Scientist: The target is a predicted kinase from Acetobacteraceae: MSSLFSSNPKSLRIIGDVHGDWHAFKHAVHTNHFIIQLGDLVDYGAESGKVMALMLKVIEEKRGLFLIGNHDRKLGLVLKGHKPRIDNALNETIEQINSHHDKELPEKIIHALEQAPAWIVLKKLIFVHAGFHTRMLTEQPPLNPLAQINPLLSRALYGETSNKLYKSGYPVRKLKWVNHIPEGYTLYCGHDCRSTDGRPWVRKGYAGGTAIFMDTGASKGGHLSWVDITL

The starting nanobody, numbered sequentially along its chain, is: DVQLVESGGGLVQPGGSLRLSCAASGFFSLILEMGWFRQAPGKEREFIGSIWIFGGQKFYAVSEKGRFTISRDNSKNTLYLQMNSLRPEDTAVYYCAALVLILNQWTGYWGQGTLVTVSS

Computed backbone of the complex, before any changes:
């Protein structure tokens, strides 16, 4: 293969939810590791436009990629002219993007979001924004995650949802999918903020697999987190 | 596994144009890069150009002199090569290639090739 078909990376930097925290994100992408960002680049923080522009630069330099998160997908739909319900966080994100000096930024964001994988399997590593289903080990992610949502894409974007309580009065656990991760596999995800001290939360499931929750509350009272691993 | 199928080759007169297609199918998590190569009889395989799928950035060999354009259907895993102002020295088997993330590595795949003959 030509030099343009790069060799496999030897190390990864896995970055959790960013939510417009441009200063932390700028620091996180300063690395020689290949970057896998786990989605939710936008909303809540003051600088979602700059975060997206920086992620696009990382992609253009072939230094990384990102998985689509639920906030990113909703932004993509609005930029394409769809009219979902728009909360204050998304309105602020749109304003930040429209005020950015690169007037082609909205089109560049749409292109990147249309190409973003909903999940990735690499060796015994699984990358997904929110939740796992065993079919992700045997099925391709949708080619365009902005297209019609389906149950598998919904699992990737939102995880497991429930409105029921345990008999004890605690919320029904929405993490049953962790128990289906096969032995030897490690899954990295965001979405569920389980820690705010910058230390990812680790959970082992019944089938022997492990989930690492990388959302540590960036722009929501916590921190942006990353971990570096060798392949 | 991934399969790449080229089409659109054939006989064309000097100065003419031809559009090649490459369809990717099979099991994979992500196609990272797709590109075109060619091989004339008795010569080494030569890079023409590629596209980094996620970012959309295109790369061309310097020798192309702007006659060839790579493009991709945004909704499909189909790569195109538009060839203009064709010359007899462009006669070659044209190959599609893809760098694919599958299972536990980045893996390169090749198509079977499509013959382009530029002759009077």
């Amino acid at each position: 293969m030509s030099s343009l078909f790069s060799s496999n990376p030897k190390s990864l930097r896995i970055i959790g939810d960013v939510h417009g925290d441009w200063h932390a994100f700028k620091h996180a992408v300063h690395t020689n590791h290949f970057i896998i960002q786990l989605g939710d680049l936008v909303d809540y923080g003051a600088e979602s436009g700059k975060v997206m522009a920086l992620m696009l630069k990382v992609i253009e330099e072939k230094r990384g990629l990102f998985l689509i998160g639920n906030h990113d997908r909703k932004l993509g739909l609005v930029l394409k002219g769809h009219k979902p319900r728009i909360d204050n966080a998304l309105n602020e994100t749109i304003e930040q993007i429209n005020s950015h000096h690169d007037k082609e930024l909205p089109e560049k964001i749409i292109h990147a979001l249309e190409q973003a994988p909903a999940w990735i399997v690499l060796k015994k590593l699984i990358f997904v924004h929110a939740g796992f289903h065993t079919r992700m080990l045997t099925e391709q992610p949708p080619l365009n995650p902005l297209a019609q949502i389906n149950p598998l894409l919904s699992r990737a974007l939102y995880g497991e949802t429930s409105n029921k309580l345990y008999k004890s009065g605690y919320p029904v656990r929405k993490l049953k999918w962790v128990n289906h991760i096969p032995e030897g596999y490690t899954l990295y995800c965001g979405h569920d903020c389980r820690s705010t001290d910058g230390r990812p939360w680790v959970r082992k499931g019944y089938a022997g697999g492990t989930a690492i929750f990388m959302d540590t509350g960036a722009s929501k009272g916590g921190h942006l987190s990353w971990v570096d691993i060798t392949l | 596994d991934v399969q790449l199928v080229e089409s659109g080759g054939g006989l064309v007169q000097p100065g003419g144009s031809l559009r090649l297609s490459c369809a990717a199918s099979g099991f994979f998590s992500l196609i990272l890069e797709m590109g075109w190569f060619r091989q004339a009889p008795g010569k080494e395989r030569e890079f023409i150009g590629s596209i980094w799928i996620f970012g959309g950035q295109k790369f061309y060999a310097v020798s192309e002199k702007g006659r060839f354009t790579i493009s991709r259907d945004n909704s499909k895993n189909t790569l195109y090569l538009q060839m203009n102002s064709l010359r007899p020295e462009d006669t070659a088997v044209y190959y599609c290639a893809a760098l694919v993330l599958i299972l536990n590595q980045w893996t390169g795949y090749w198509g079977q090739g499509t013959l382009v003959t530029v002759s009077s």

All structures and outcomes here are computed predictions, not measurements.

How would you categorise the binder mutation F59→L?

Colleague: Affinity-neutral in the prediction, so the start remains the incumbent. In CDR2, F59 rests against target K62, whereas leucine only grazes target S2. That aromatic contact appears dispensable.

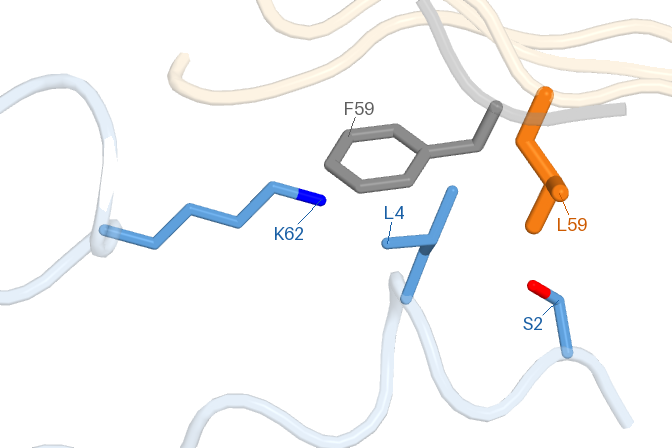
F59→L near target S2, L4 and K62, with the old side chain gray, the new one orange and target residues blue. Only one of the repeated predictions is pictured each time, with dashes for its possible hydrogen bonds; the text goes by what most predictions agree on, which may be fewer bonds.

Scientist: Is F54→P a gain, a loss or neutral for binding?

Colleague: A predicted gain, and the new incumbent. This CDR2 phenylalanine lies against a broad target patch including I59, L65, F66 and P117. Proline only brushes target I59, H111, A112 and Q115. The contacts don't explain the improvement, though proline's constrained backbone may steady the loop.

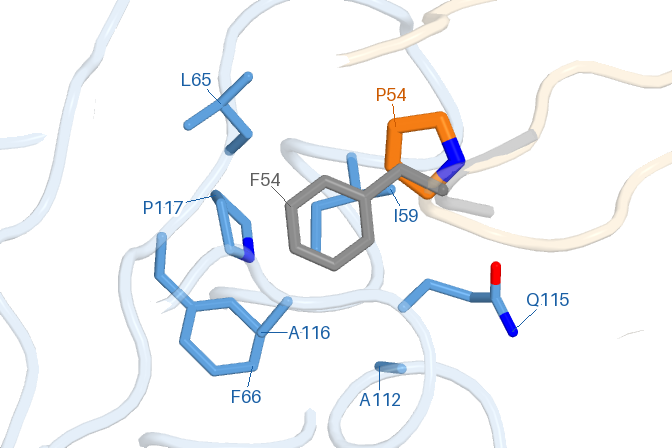
F54→P beside target I59, L65, F66, A112 and Q115.

Scientist: How would F27→L with I102→T change the interaction?

Colleague: It is predicted to strengthen greatly, and both mutations carry forward. In CDR1, leucine keeps phenylalanine's contacts with target T138, E139 and Q140. In CDR3, I102 skims target V121 and L122, and threonine only V121. A smaller side chain may fit better at 27, and a polar one may suit the lightly engaged 102, but their contributions can't be separated.

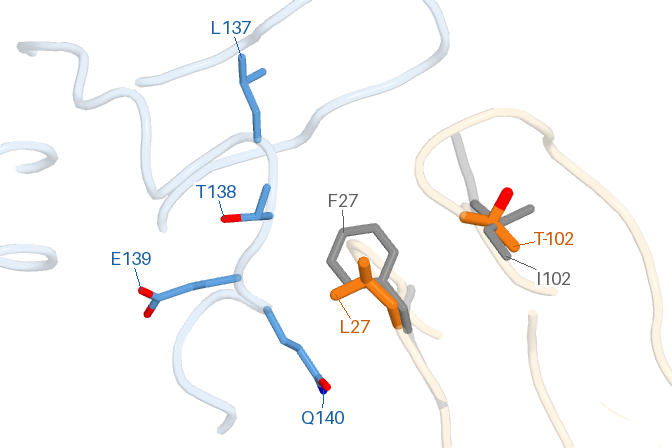
F27→L and I102→T, with target L137, T138, E139 and Q140.

Scientist: Does F28→I disrupt association with the target?

Colleague: Yes, modelled association weakens, so F28 stays. Its CDR1 ring lies against target Q140, while isoleucine hardly reaches Q140 and P141. A flat face probably covers the glutamine better than a branched chain does.

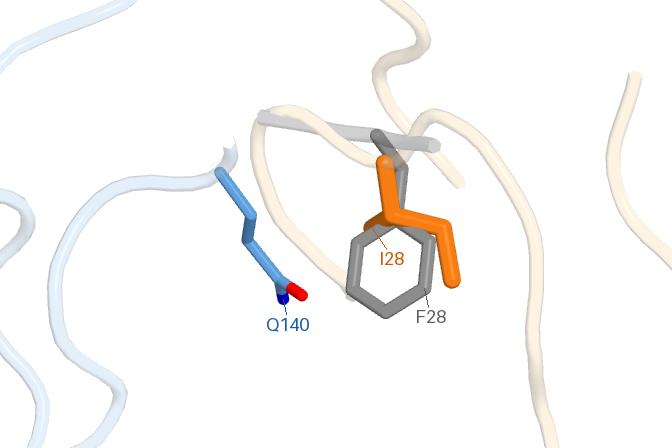
F28→I beside target Q140.

Scientist: Which category fits G35→M with G56→N?

Colleague: Affinity-reducing, as computed, so both glycines remain. Methionine in CDR1 gains contact with target F5, but asparagine in CDR2 loses glycine's backbone hydrogen bond to target H111. That loss could be responsible, as could crowding by either larger residue.

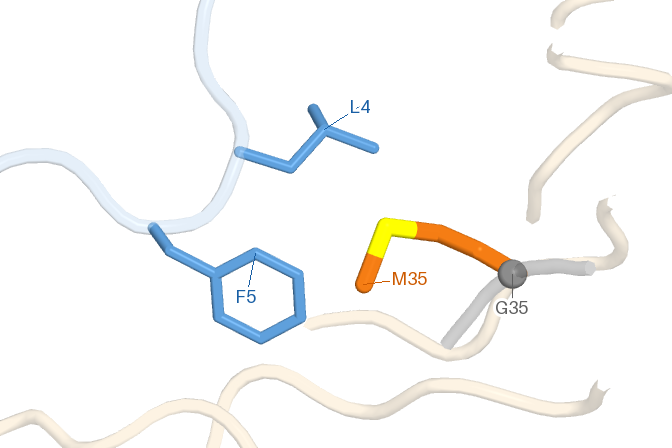
G35→M beside target L4 and F5.

Scientist: What label does the variant with S50→A and Y109→D get?

Colleague: A predicted loss, and the incumbent stands. In CDR2, alanine meets target L4, where serine has no stable partner. In CDR3, aspartate gives up tyrosine's light touch on target F5. These small shifts don't clearly explain the result.

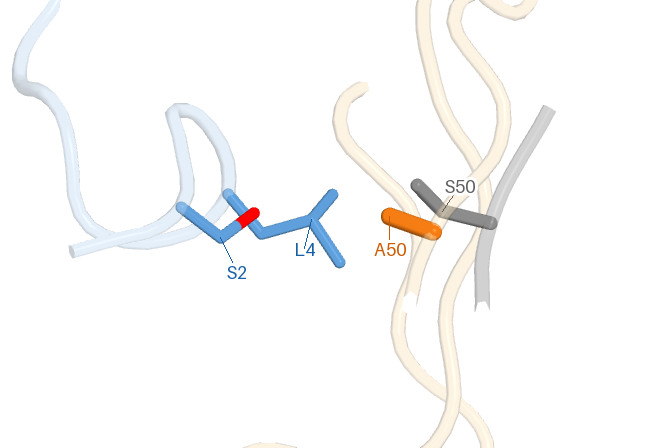
S50→A near target S2 and L4.

Scientist: What would F28→V with W52→S do to the interaction?

Colleague: It would be expected to weaken sharply, so neither is kept. In the incumbent, F28 covers target Q140, while W52 in CDR2 lies against target I59 and K62 and hydrogen-bonds to the I59 backbone. The variant can't be placed reliably, so its contacts are unknown. Shrinking both aromatics plausibly removes important support.

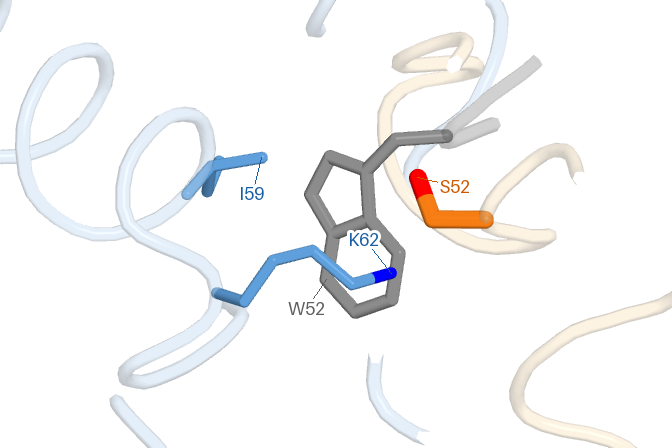
W52→S, with target I59 and K62.

Scientist: Does F59→L with L103→F disrupt association?

Colleague: No, predicted association is promoted, and this becomes the incumbent. In CDR3, phenylalanine keeps leucine's contact with target V121, reaches L137 and forms a backbone-to-backbone hydrogen bond with K123. Binder position 59 lets go of target K62, while binder G26 and Q57 gain hydrogen bonds to target Q140 and E60, respectively. Since F59→L alone is neutral in the starting design, the larger hydrophobic ring at 103 is the likelier cause.

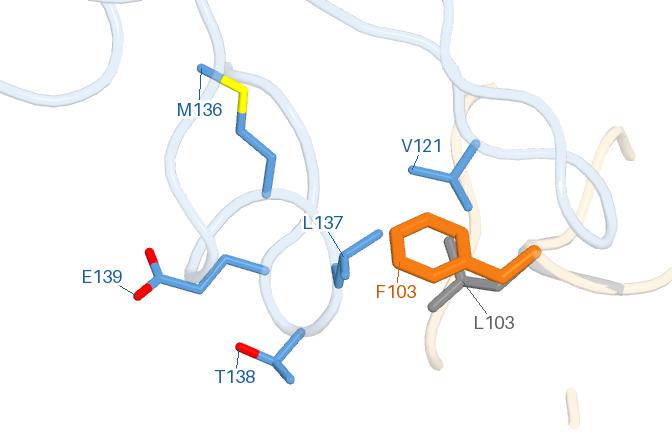
L103→F beside target V121, M136 and L137.

Scientist: How do you categorise S50→L with F103→H?

Colleague: Affinity-neutral by prediction, so the incumbent holds. Leucine adds contacts with target L4 and F5. Histidine preserves phenylalanine's contacts and adds a hydrogen bond to the target L137 backbone. However, binder I53 and G56 lose their backbone bonds to target H111, perhaps cancelling the benefit.

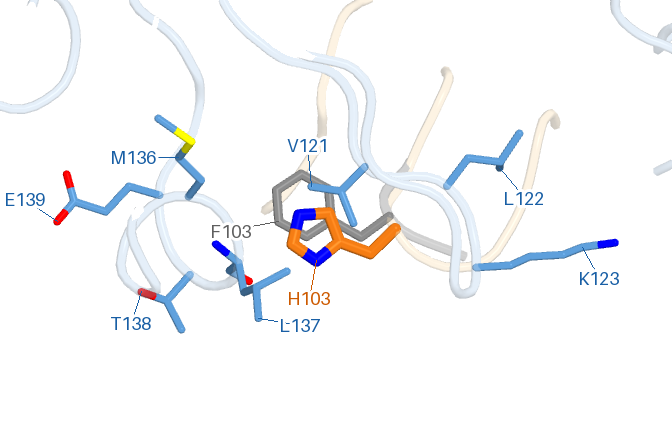
F103→H among target V121, K123 and L137.

Scientist: Gain, loss or neutral for Q105→V?

Colleague: A computed loss, so Q105 stays. Either residue at this CDR3 position only grazes target L122, so the cause may be indirect. CDR3 gains contacts elsewhere, but CDR1 loosens: binder G26 loses its hydrogen bond to target Q140, and binder L27 and S29 ease off target E139 and I120.

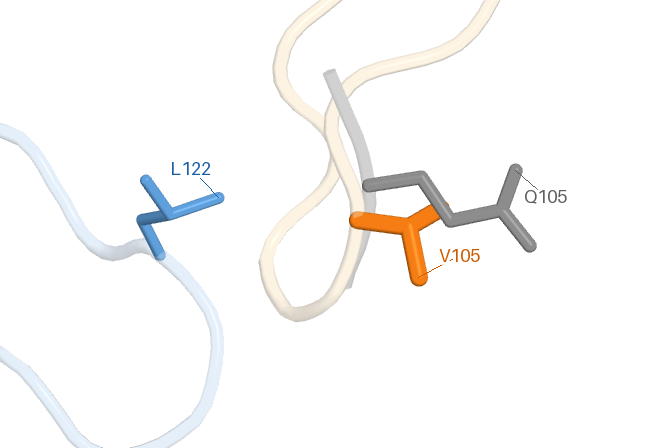
Q105→V beside target L122.

Scientist: How would S29→E with T102→L affect the interaction?

Colleague: It would weaken greatly, according to the prediction, and both are dropped. S29 in CDR1 sits against target I120 and hydrogen-bonds to the V121 backbone, while binder T102 only skims target V121 and L122. No dependable binding arrangement emerges for the variant. A long, charged glutamate may not fit serine's place, although leucine could contribute too.

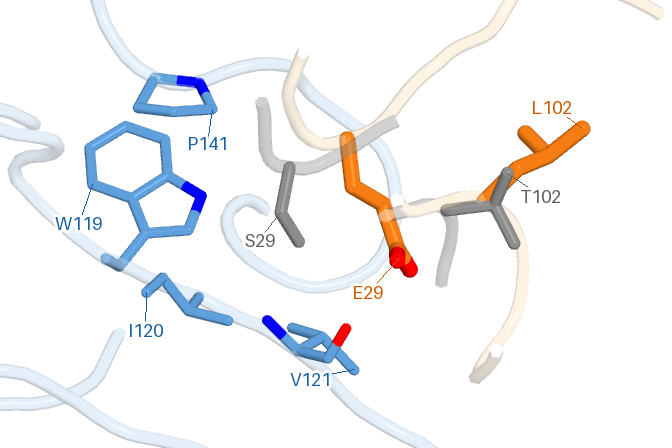
S29→E and T102→L, with target W119, I120, V121 and P141.

Scientist: Is association disrupted by N104→Q with W106→M?

Colleague: Yes, severely in the model, so the incumbent remains. In CDR3, either amide at 104 makes only glancing contact with target L122 and K123. W106 spans target N8, P9 and F34, whereas methionine retains only the P9 packing, with a backbone hydrogen bond to N8. Losing the broad ring is the likelier cause, though it isn't isolated.

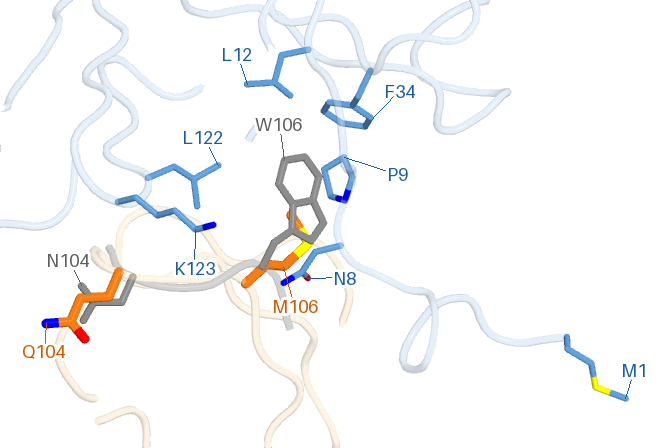
W106→M and N104→Q, with target N8, P9, F34, L122 and K123.

Scientist: Where does G35→A with G108→K fall?

Colleague: Predicted affinity-neutral, and neither carries forward. Alanine in CDR1 and lysine in CDR3 both reach target F5, which the glycines don't, and lysine hydrogen-bonds to its backbone. Meanwhile, binder L101 loses contact with target I120 and L122, possibly an even trade.

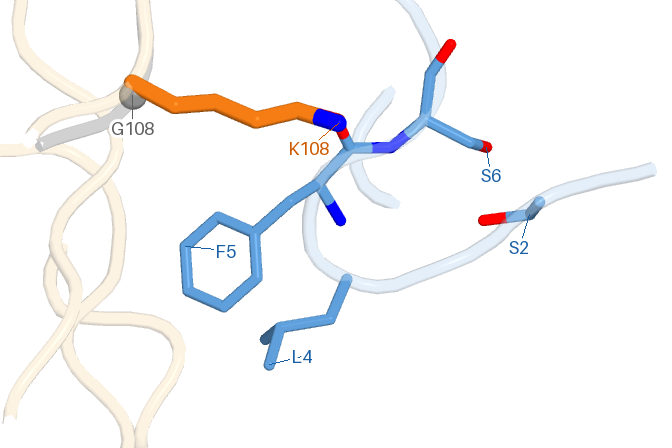
G108→K near target S2, L4, F5 and S6.

Scientist: How would you label F103→P with W106→Q?

Colleague: A large predicted loss, so both are rejected. Proline meets target L122 and L231 instead of V121 and L137, and the backbone bond to K123 disappears, perhaps because proline has no amide hydrogen. Glutamine holds none of tryptophan's contacts with target N8, P9 and F34. Either mutation could be costly.

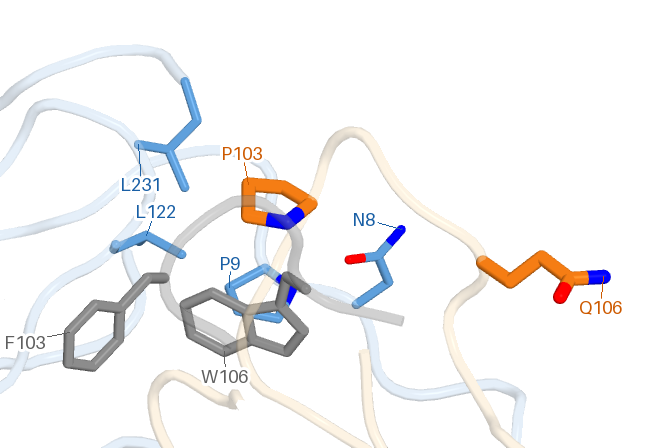
F103→P and W106→Q, with the old binder laid onto the new pose, near target N8, P9, L122 and L231.

Scientist: Which design is best overall?

Colleague: The one carrying F27→L, F54→P, F59→L, I102→T and L103→F. It is predicted to bind far better than the start, with a confidently modelled interface: DVQLVESGGGLVQPGGSLRLSCAASGLFSLILEMGWFRQAPGKEREFIGSIWIPGGQKLYAVSEKGRFTISRDNSKNTLYLQMNSLRPEDTAVYYCAALVLTFNQWTGYWGQGTLVTVSS

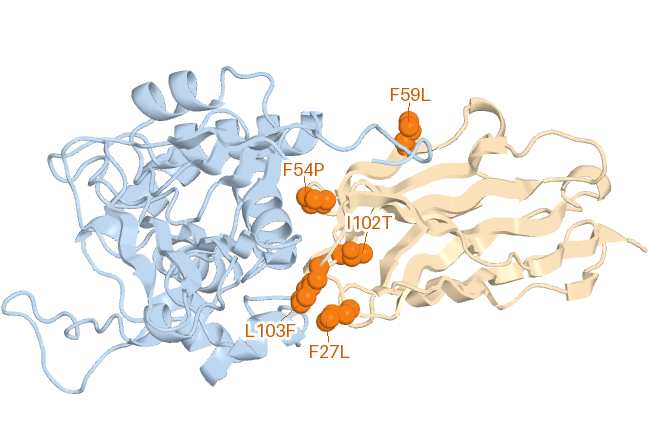
The final complex, with the target pale blue, the binder pale orange and side chains that differ from the start as orange spheres.

Scientist: What does this target want from a binder?

Colleague: The predictions favor hydrophobic cover on the target's I120–L122 strand from binder L30, L101 and a ring at 103, with hydrogen bonds to the target backbone from a small S29 and the main chain at 103. They favor aromatics at binder 28 against target Q140, at 52 against target I59 and K62, and at 106 against target N8, P9 and F34. Proline suits binder 54, and leucine at 27 with threonine at 102 works as a pair. The best design also has a salt bridge from binder E33 to target K62, and CDR2 backbone bonds to target H111.

The predictions argue against replacing the aromatics at 28, 52 and 106, or placing glutamate at 29, proline at 103 or valine at 105, though most of that evidence comes from paired mutations. Variants that add contact with target L4 and F5 show no predicted advantage, so preserving the existing anchors appears to matter more.